Target, a Big-1 domain-containing protein from Gammaproteobacteria: MLVFKVLNADGSPVKKAKVTVAVTNGGTATALTDRSGFVSSPITGGSHGKVIVNGTEAYEGSLVDLDEVILTA

Starting antibody Fv: VH: QVQLVQSGAEVVKPGASVKVSCKASGYTFTDYFIHWVRQAPGQGLEWIGSIIPKYGVTNYAQKFQGRATLTVDTSISTAYMELSRLRSDDTAVYYCTRRGGFLPEDYGVWGKGTTVTVSS VL: DIVMTQTPLSLSVTPGQPASISCKSSQSLLDNNGINRLSWYLQKPGQSPQSLIYKASNRASGVPDRFSGSGSGTDFTLKISRVEAEDVGVYYCGQDLRRRLTFGSGTKVEIK

Here is the predicted structure of the unmutated complex.
Amino acid sequence: MLVFKVLNADGSPVKKAKVTVAVTNGGTATALTDRSGFVSSPITGGSHGKVIVNGTEAYEGSLVDLDEVILTA
Amino acid sequence: QVQLVQSGAEVVKPGASVKVSCKASGYTFTDYFIHWVRQAPGQGLEWIGSIIPKYGVTNYAQKFQGRATLTVDTSISTAYMELSRLRSDDTAVYYCTRRGGFLPEDYGVWGKGTTVTVSS
Amino acid sequence: DIVMTQTPLSLSVTPGQPASISCKSSQSLLDNNGINRLSWYLQKPGQSPQSLIYKASNRASGVPDRFSGSGSGTDFTLKISRVEAEDVGVYYCGQDLRRRLTFGSGTKVEIK
């Protein structure tokens, strides 16, 4: 289980956003952020991938201990 | 008032385990991370691990992997750190600290520490 | 893990004079959003650590403006513009990338 926060550029949480995690050479999963910006993805078994928030790629890289994804303006 | 209230001092024998508690108040416990840090007498700060209370997701410093166990009981807003197979060099003050906020007031929430003394 | 190297190990400062503490990391502390995941802490004698600076340059709540943080990537500085008696203690830098926390060895600040 992969858990991280999704934040706006000012650091405030991005609530109820659609977050897709796509593991490199692996599966994808989509979940919504909560009121604190937390998202829990059931994706397991991958160490590298992309995070897509509301249809826009917001992160690519290591998923290991990923803590925060911050949206650019 | 945001607070982290830790359990009282412990004196334990080598080879035993200790479990330290950290009770949160004044905020929504499941919205933040909890980290555990220790400090041996006269030494610096040493990170043990962290937990995400909402999900029970943990990570540990390599030194403590297999010996430290972080848990939570969200019904009472309490985090726990258990350290097994204690040695004399585990004698330290153990702190919990809240992380994962973004406002100025979100930084600077530390417990007052729990002294664990390992002696034969 | 990311190694944090802090210099000097101790400072003896005349009251009212400035102080400067350096912190260098073995890897960049910039996250993928351009934010430096570097904090400064003060541990006064007999107390738990308290946060002074977060995200390299932001003062925590209640921290006087004589404390300032600067730097980016691997090189960071804490400055105290005018040291006061209440500033005595051990200063630590620490990083928190990927929910892993590592600290410098500390800088002891004393009044001369």
């Amino acid at each position: 289980m992969l858990v991280f926060k999704v934040l706006n550029a000012d650091g405030s949480p991005v609530k109820k956003a659609k977050v897709t995690v796509a593991v490199t050479n692996g599966g994808t999963a989509t979940a919504l952020t909560d009121r604190s910006g937390f998202v829990s993805s059931p994706i397991t078994g991958g160490s590298h991938g992309k995070v897509i928030v509301n249809g826009t790629e917001a992160y690519e890289g290591s998923l290991v201990d990923l803590d925060e994804v911050i949206l650019t303006a | 008032q945001v607070q982290l209230v830790q359990s009282g001092a412990e004196v334990v024998k080598p080879g035993a385990s200790v479990k330290v508690s950290c009770k949160a108040s004044g905020y929504t416990f499941t919205d933040y991370f909890i980290h555990w840090v220790r400090q041996a007498p006269g030494q610096g700060l040493e990170w043990i691990g962290s937990i995400i209370p909402k999900y029970g997701v943990t990570n540990y410093a390599q030194k403590f992997q297999g010996r430290a166990t972080l848990t939570v009981d969200t019904s009472i807003s309490t985090a726990y750190m258990e350290l097994s197979r204690l040695r004399s060099d585990d004698t330290a003050v153990y702190y919990c600290t809240r992380r994962g906020g973004f406002l100025p007031e979100d930084y600077g929430v530390w417990g007052k520490g729990t002294t664990v003394t390992v002696s034969s | 893990d990311i190694v944090m190297t802090q210099t000097p190990l101790s400072l003896s400062v005349t009251p009212g004079q400035p102080a400067s503490i350096s912190c260098k990391s073995s890897q960049s502390l910039l996250d993928n959003n351009g934010i430096n995941r570097l904090s400064w802490y003060l541990q006064k004698p007999g107390q738990s650590p308290q946060s002074l600076i977060y995200k390299a340059s932001n003062r925590a709540s209640g921290v006087p403006d004589r404390f300032s943080g600067s730097g980016s990537g691997t090189d960071f500085t804490l400055k105290i513009s005018r040291v006061e008696a209440e500033d005595v203690g051990v200063y630590y830098c620490g990083q928190d990338l990927r929910r892993r926390l590592t600290f410098g060895s500390g800088t002891k600040v004393e009044i001369k």

Numbering runs sequentially along each chain. In the starting design, VH covered a strand surface around target V3, K5 and F38, while VL set several arginines against the acidic target residues D65, D67 and E68 and reached Y59 and I70. All structures and binding effects described here were computed, not measured.

## Round 1: VH D31H

VH D31 formed a salt bridge with target R35, hydrogen-bonded to S36 and held K5 through its backbone. With histidine there, predicted affinity was essentially unchanged, and the swap was not kept. The K5 bond and packing on S36 survived, but the salt bridge and S36 bond did not, suggesting that they were dispensable or offset by new contacts elsewhere.

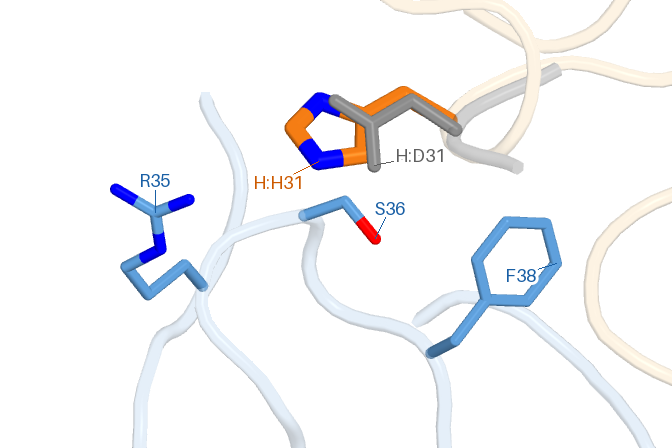
VH D31H near target R35, S36 and F38, with the old side chain gray, the new one orange and target residues blue. Throughout, dashed lines are the polar contacts of just the one model drawn; the text follows the consensus of the predictions, so the two can differ.

## Round 2: VH N59H/VL N32F

VH N59 rested against target D65, and VL N32 against target Y59. The double swap scored far below the starting design. The model could not place the antibody reliably. Either ring may have crowded a site suited to a small amide, but their effects could not be separated.

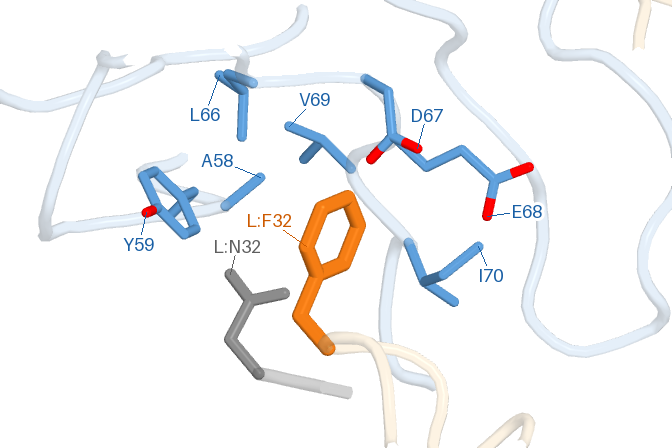
VL N32F beside target Y59, I70 and neighboring residues.

## Round 3: VH Y55L

VH Y55 lay across target M1, V3, F38 and S40. Leucine was predicted to destabilize the complex severely. No dependable binding geometry emerged, probably because a shorter, branched side chain could not cover the surface that the flat ring had spanned.

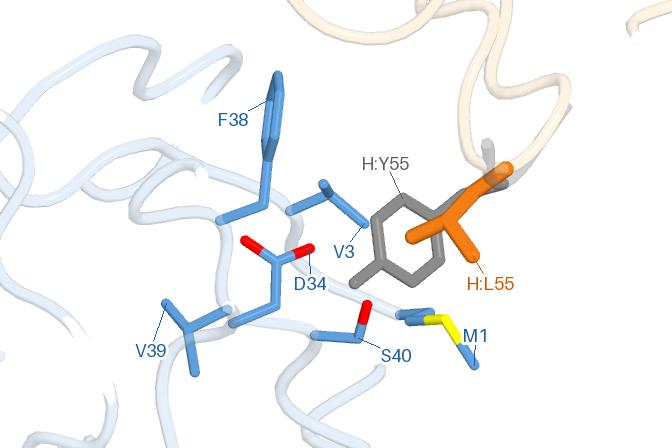
VH Y55L near target M1, V3, F38 and S40.

## Round 4: VH F33Y

VH F33 packed against target F38. The tyrosine variant scored about level with the starting design and was set aside. It retained that packing and added a hydrogen bond to the target D67 backbone. Losses elsewhere, including the bond from VH D31 to target S36, may have canceled the gain.

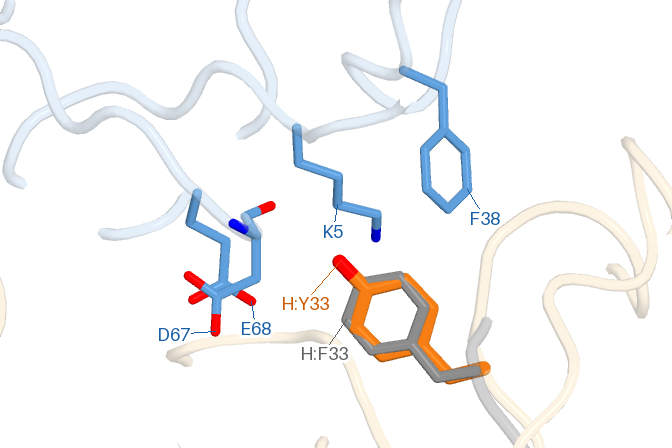
VH F33Y with target K5, F38, D67 and E68.

## Round 5: VH I52F/VL L97V

VH I52 sat on target V3 and F38, whereas VL L97 made no consistent contact. By the model, the resulting design was less likely to bind. Its position on the target was uncertain. Phenylalanine may have been too bulky for the hydrophobic patch, although an indirect effect of the VL swap could not be excluded.

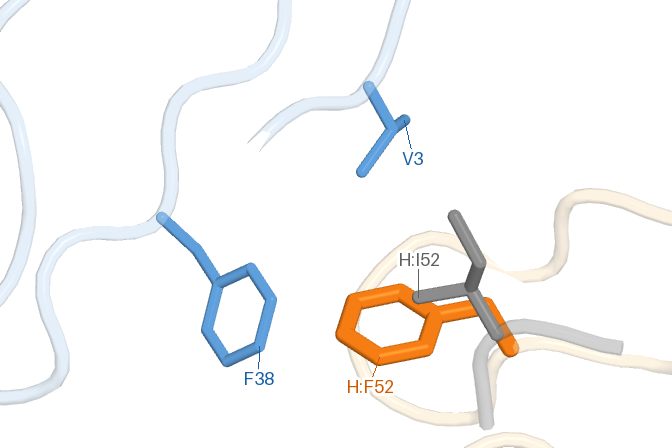
VH I52F beside target V3 and F38.

## Round 6: VH T58P

VH T58, in CDR-H2, had no lasting contact with the target. Predicted affinity barely moved, so the starting design was retained. Proline also stayed clear of the interface, and the loop apparently tolerated its rigid backbone.

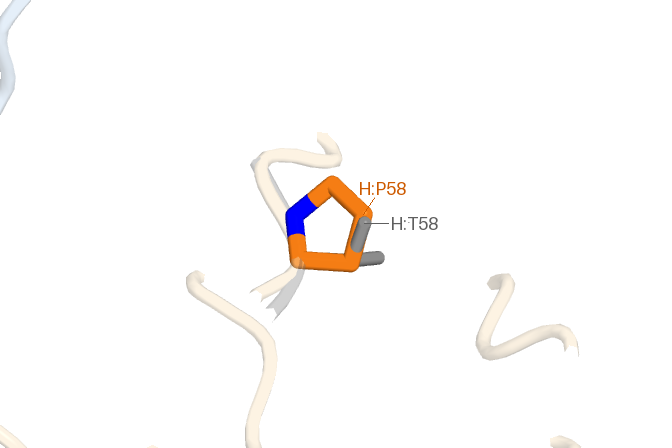
VH T58P, with no target residue close enough to draw.

## Round 7: VL R99Q

VL R99, in CDR-L3, leaned on target D67. Predicted affinity fell steeply with glutamine. The model found no reliable arrangement of the complex, suggesting that arginine's long side chain and charged guanidinium group mattered more beside this acidic loop than its modest contact implied.

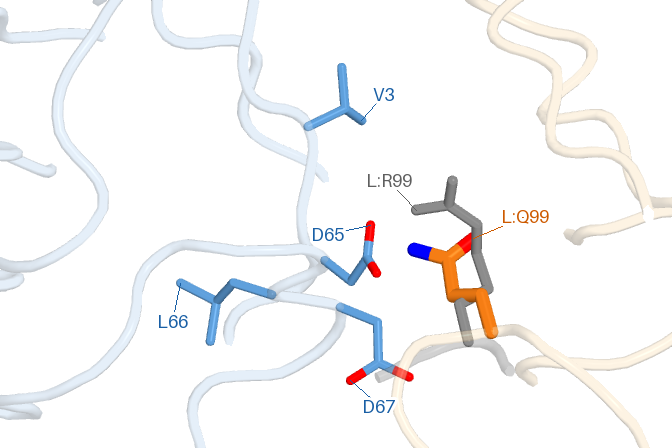
VL R99Q near target V3, D65, L66 and D67.

## Round 8: VL R98N/R99N

VL R98 hydrogen-bonded to target Y59 and the backbone of S62 and V64, and packed on D65, while VL R99 touched D67. The paired asparagines made binding much less likely, by the model. No trustworthy placement was obtained. Short, neutral amides presumably lacked the reach and charge to engage this loop, though neither swap was tested alone.

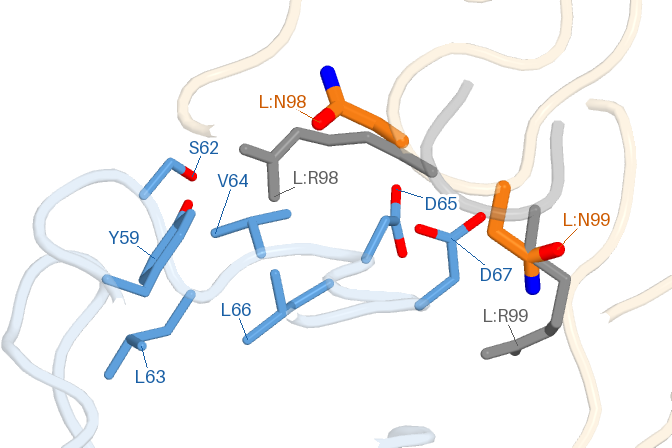
VL R98N/R99N facing target Y59 and the stretch from S62 to D67.

## Round 9: VH F102H

VH F102, in CDR-H3, lay against target G11. Histidine was predicted to stabilize the complex, and this variant became the best design so far. The new ring packed on target L7 and hydrogen-bonded to E68. It probably suited this mixed surface because it combined a flat face with a hydrogen-bond donor, which phenylalanine's ring lacks.

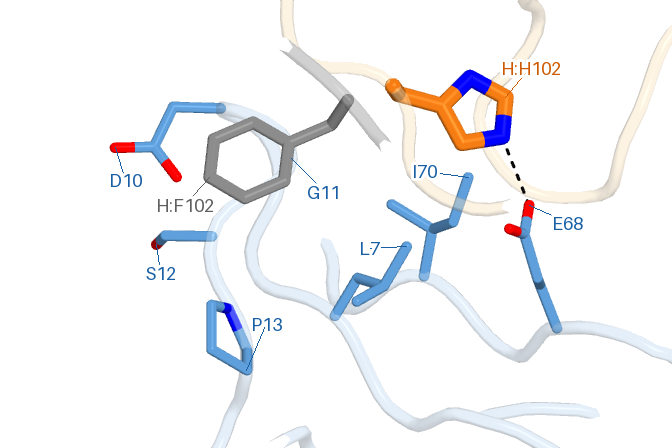
VH F102H among target L7, G11, E68 and I70.

## Round 10: VL D31N

VL D31, in CDR-L1, only grazed target I70. The asparagine variant scored above the best design so far and replaced it, carrying VH F102H forward. Contact with I70 remained marginal and did not explain the gain. Removing a negative charge may have eased repulsion from the acidic target surface.

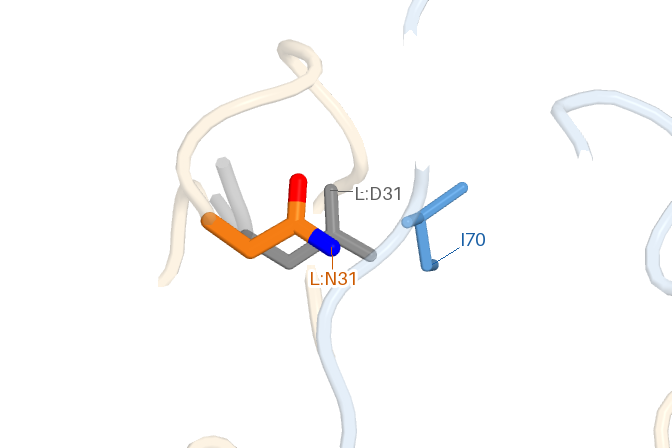
VL D31N next to target I70.

## Round 11: VH I52E

VH I52 still packed on target V3 and F38. With glutamate, the design scored far below the best design so far. The model could not settle on a binding mode, consistent with the cost of burying a charge against nonpolar side chains.

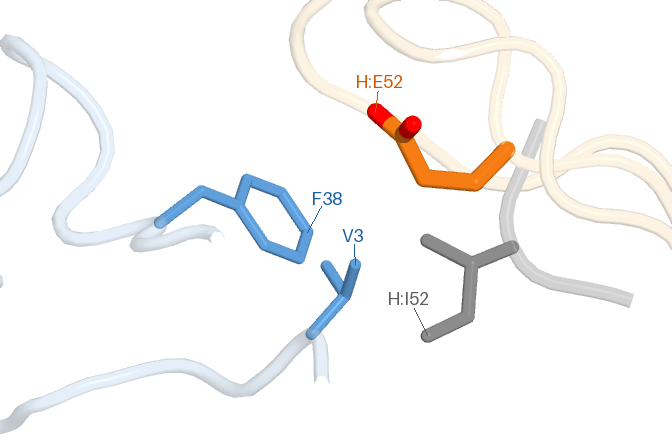
VH I52E beside target V3 and F38.

## Round 12: VH N59K/VL R98I

VH N59 now just brushed target D65, while VL R98 packed on S62 and D65 and bonded to the V64 backbone. Together, the swaps were predicted to destabilize the complex strongly.

VH K59 gained a salt bridge with target D65 and a bond to the V64 backbone, but VL I98 hardly reached the target, and CDR-L1 lost contacts with target Y59 and I70. Lysine may have been unable to compensate for the missing arginine, although either swap could have caused the decline.

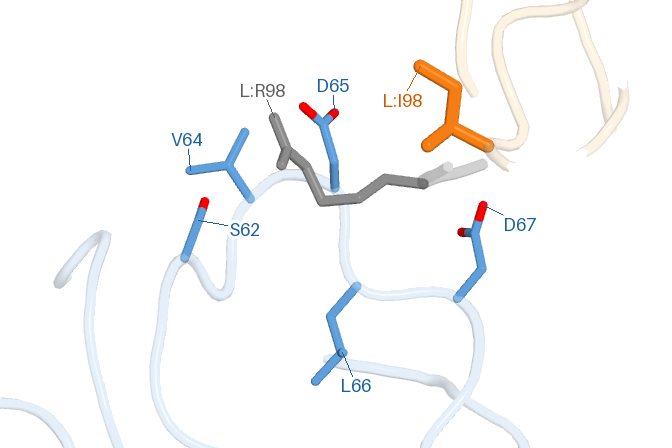
VL R98I near target S62, V64, D65 and D67.

## Round 13: VL R99L

In the best design so far, VL R99 touched target D65 and D67 only lightly. Leucine nevertheless brought a large fall in predicted affinity. It packed along target D65, L66 and D67 and made a backbone hydrogen bond with D65, but the antibody shifted, and contacts with target M1 and Y59 were among those lost. Arginine may have helped hold the overall orientation.

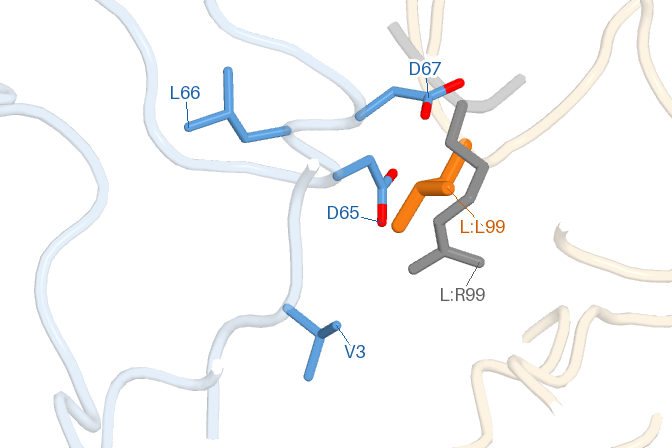
VL R99L with target V3, D65, L66 and D67.

## Round 14: VH Y32G/VL D96G

VH Y32 had no persistent target contact, and VL D96 lay at the fringe of target D67. By the model, the double glycine variant was more likely to bind. It became the best design so far, retaining VH F102H and VL D31N.

Both glycines touched the target only faintly, but VH F33 gained packing on target K5, and VL I35 on target I70. Removing bulk may have let the loops settle closer, and removing an acid near D67 may have reduced repulsion. Neither contribution was isolated.

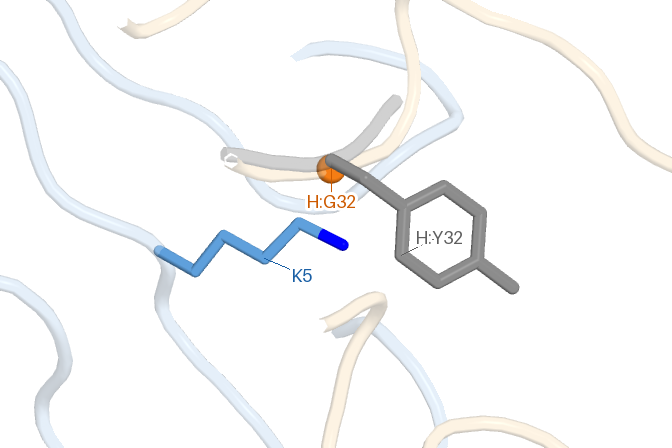
VH Y32G near target K5.

## Round 15: VL R99K

VL R99 now made a salt bridge and a backbone hydrogen bond with target D65 and packed on D67. The lysine variant scored far below the best design so far. It kept the backbone bond and reached the target V3 backbone, but the salt bridge disappeared, as did several contacts elsewhere. Positive charge alone was apparently insufficient without arginine's broad guanidinium group.

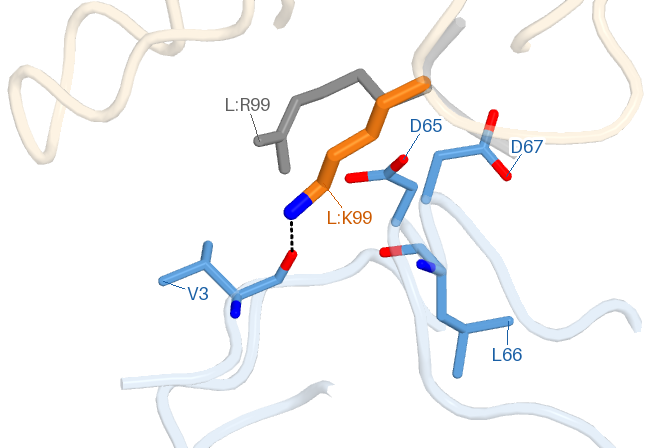
VL R99K among target V3, D65, L66 and D67.

## Round 16: VH I52V/VL R99K

VH I52 contacted target V3 and F38, and VL R99 engaged D65 and D67. Predicted affinity fell sharply with this pair. Valine preserved the hydrophobic contacts, while lysine again failed to form the D65 salt bridge. Because VL R99K alone had caused a large decline, it probably accounted for this one, leaving valine's effect unresolved.

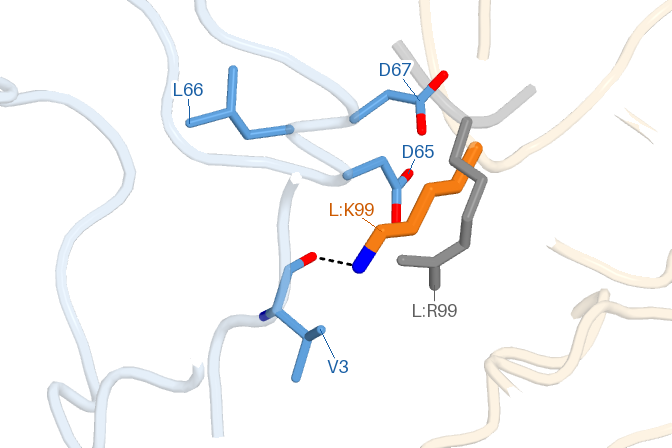
VL R99K in the double variant, near target V3, D65, L66 and D67.

## Final design

The best design overall came from round 14 and carried VH Y32G/F102H and VL D31N/D96G. It scored far above the starting design, and its interface was modeled with confidence.

Final sequence: VH: QVQLVQSGAEVVKPGASVKVSCKASGYTFTDGFIHWVRQAPGQGLEWIGSIIPKYGVTNYAQKFQGRATLTVDTSISTAYMELSRLRSDDTAVYYCTRRGGHLPEDYGVWGKGTTVTVSS VL: DIVMTQTPLSLSVTPGQPASISCKSSQSLLNNNGINRLSWYLQKPGQSPQSLIYKASNRASGVPDRFSGSGSGTDFTLKISRVEAEDVGVYYCGQGLRRRLTFGSGTKVEIK

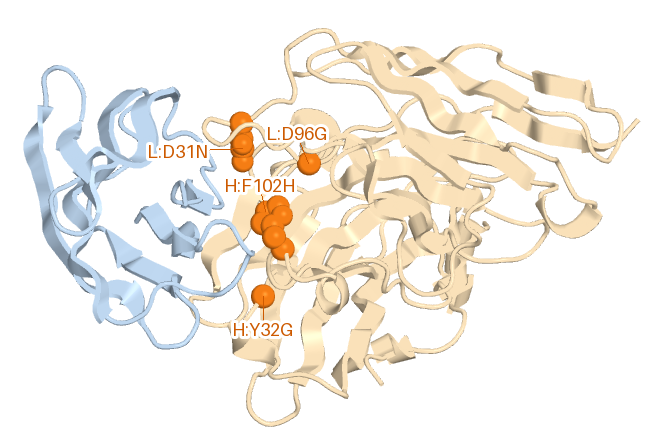
The final complex, with the target pale blue, the antibody pale orange and the changed side chains as orange spheres.

## What the predictions favored

On the patch around target V3 and F38, the predictions favored aromatic and hydrophobic cover: a broad ring at VH Y55, an aliphatic side chain at VH I52, and phenylalanine or tyrosine at VH 33. At VH 102, a polar ring able to pack on target L7 and hydrogen-bond to E68 was preferred to phenylalanine.

Target D65, D67 and E68 were met by arginines. The evidence was strongest for VL R99, where no replacement was tolerated. VL R98 was changed only in pairs, and VL R37, VL R100 and VH R99 formed salt bridges in the final model but went untested. Nearby, the predictions leaned toward neutral residues over aspartate at VL 31 and, less certainly, VL 96.

The changes to avoid, by the model, were leucine at VH 55, an acid or possibly a large ring at VH 52, and any of the tested substitutes for VL R99, even lysine.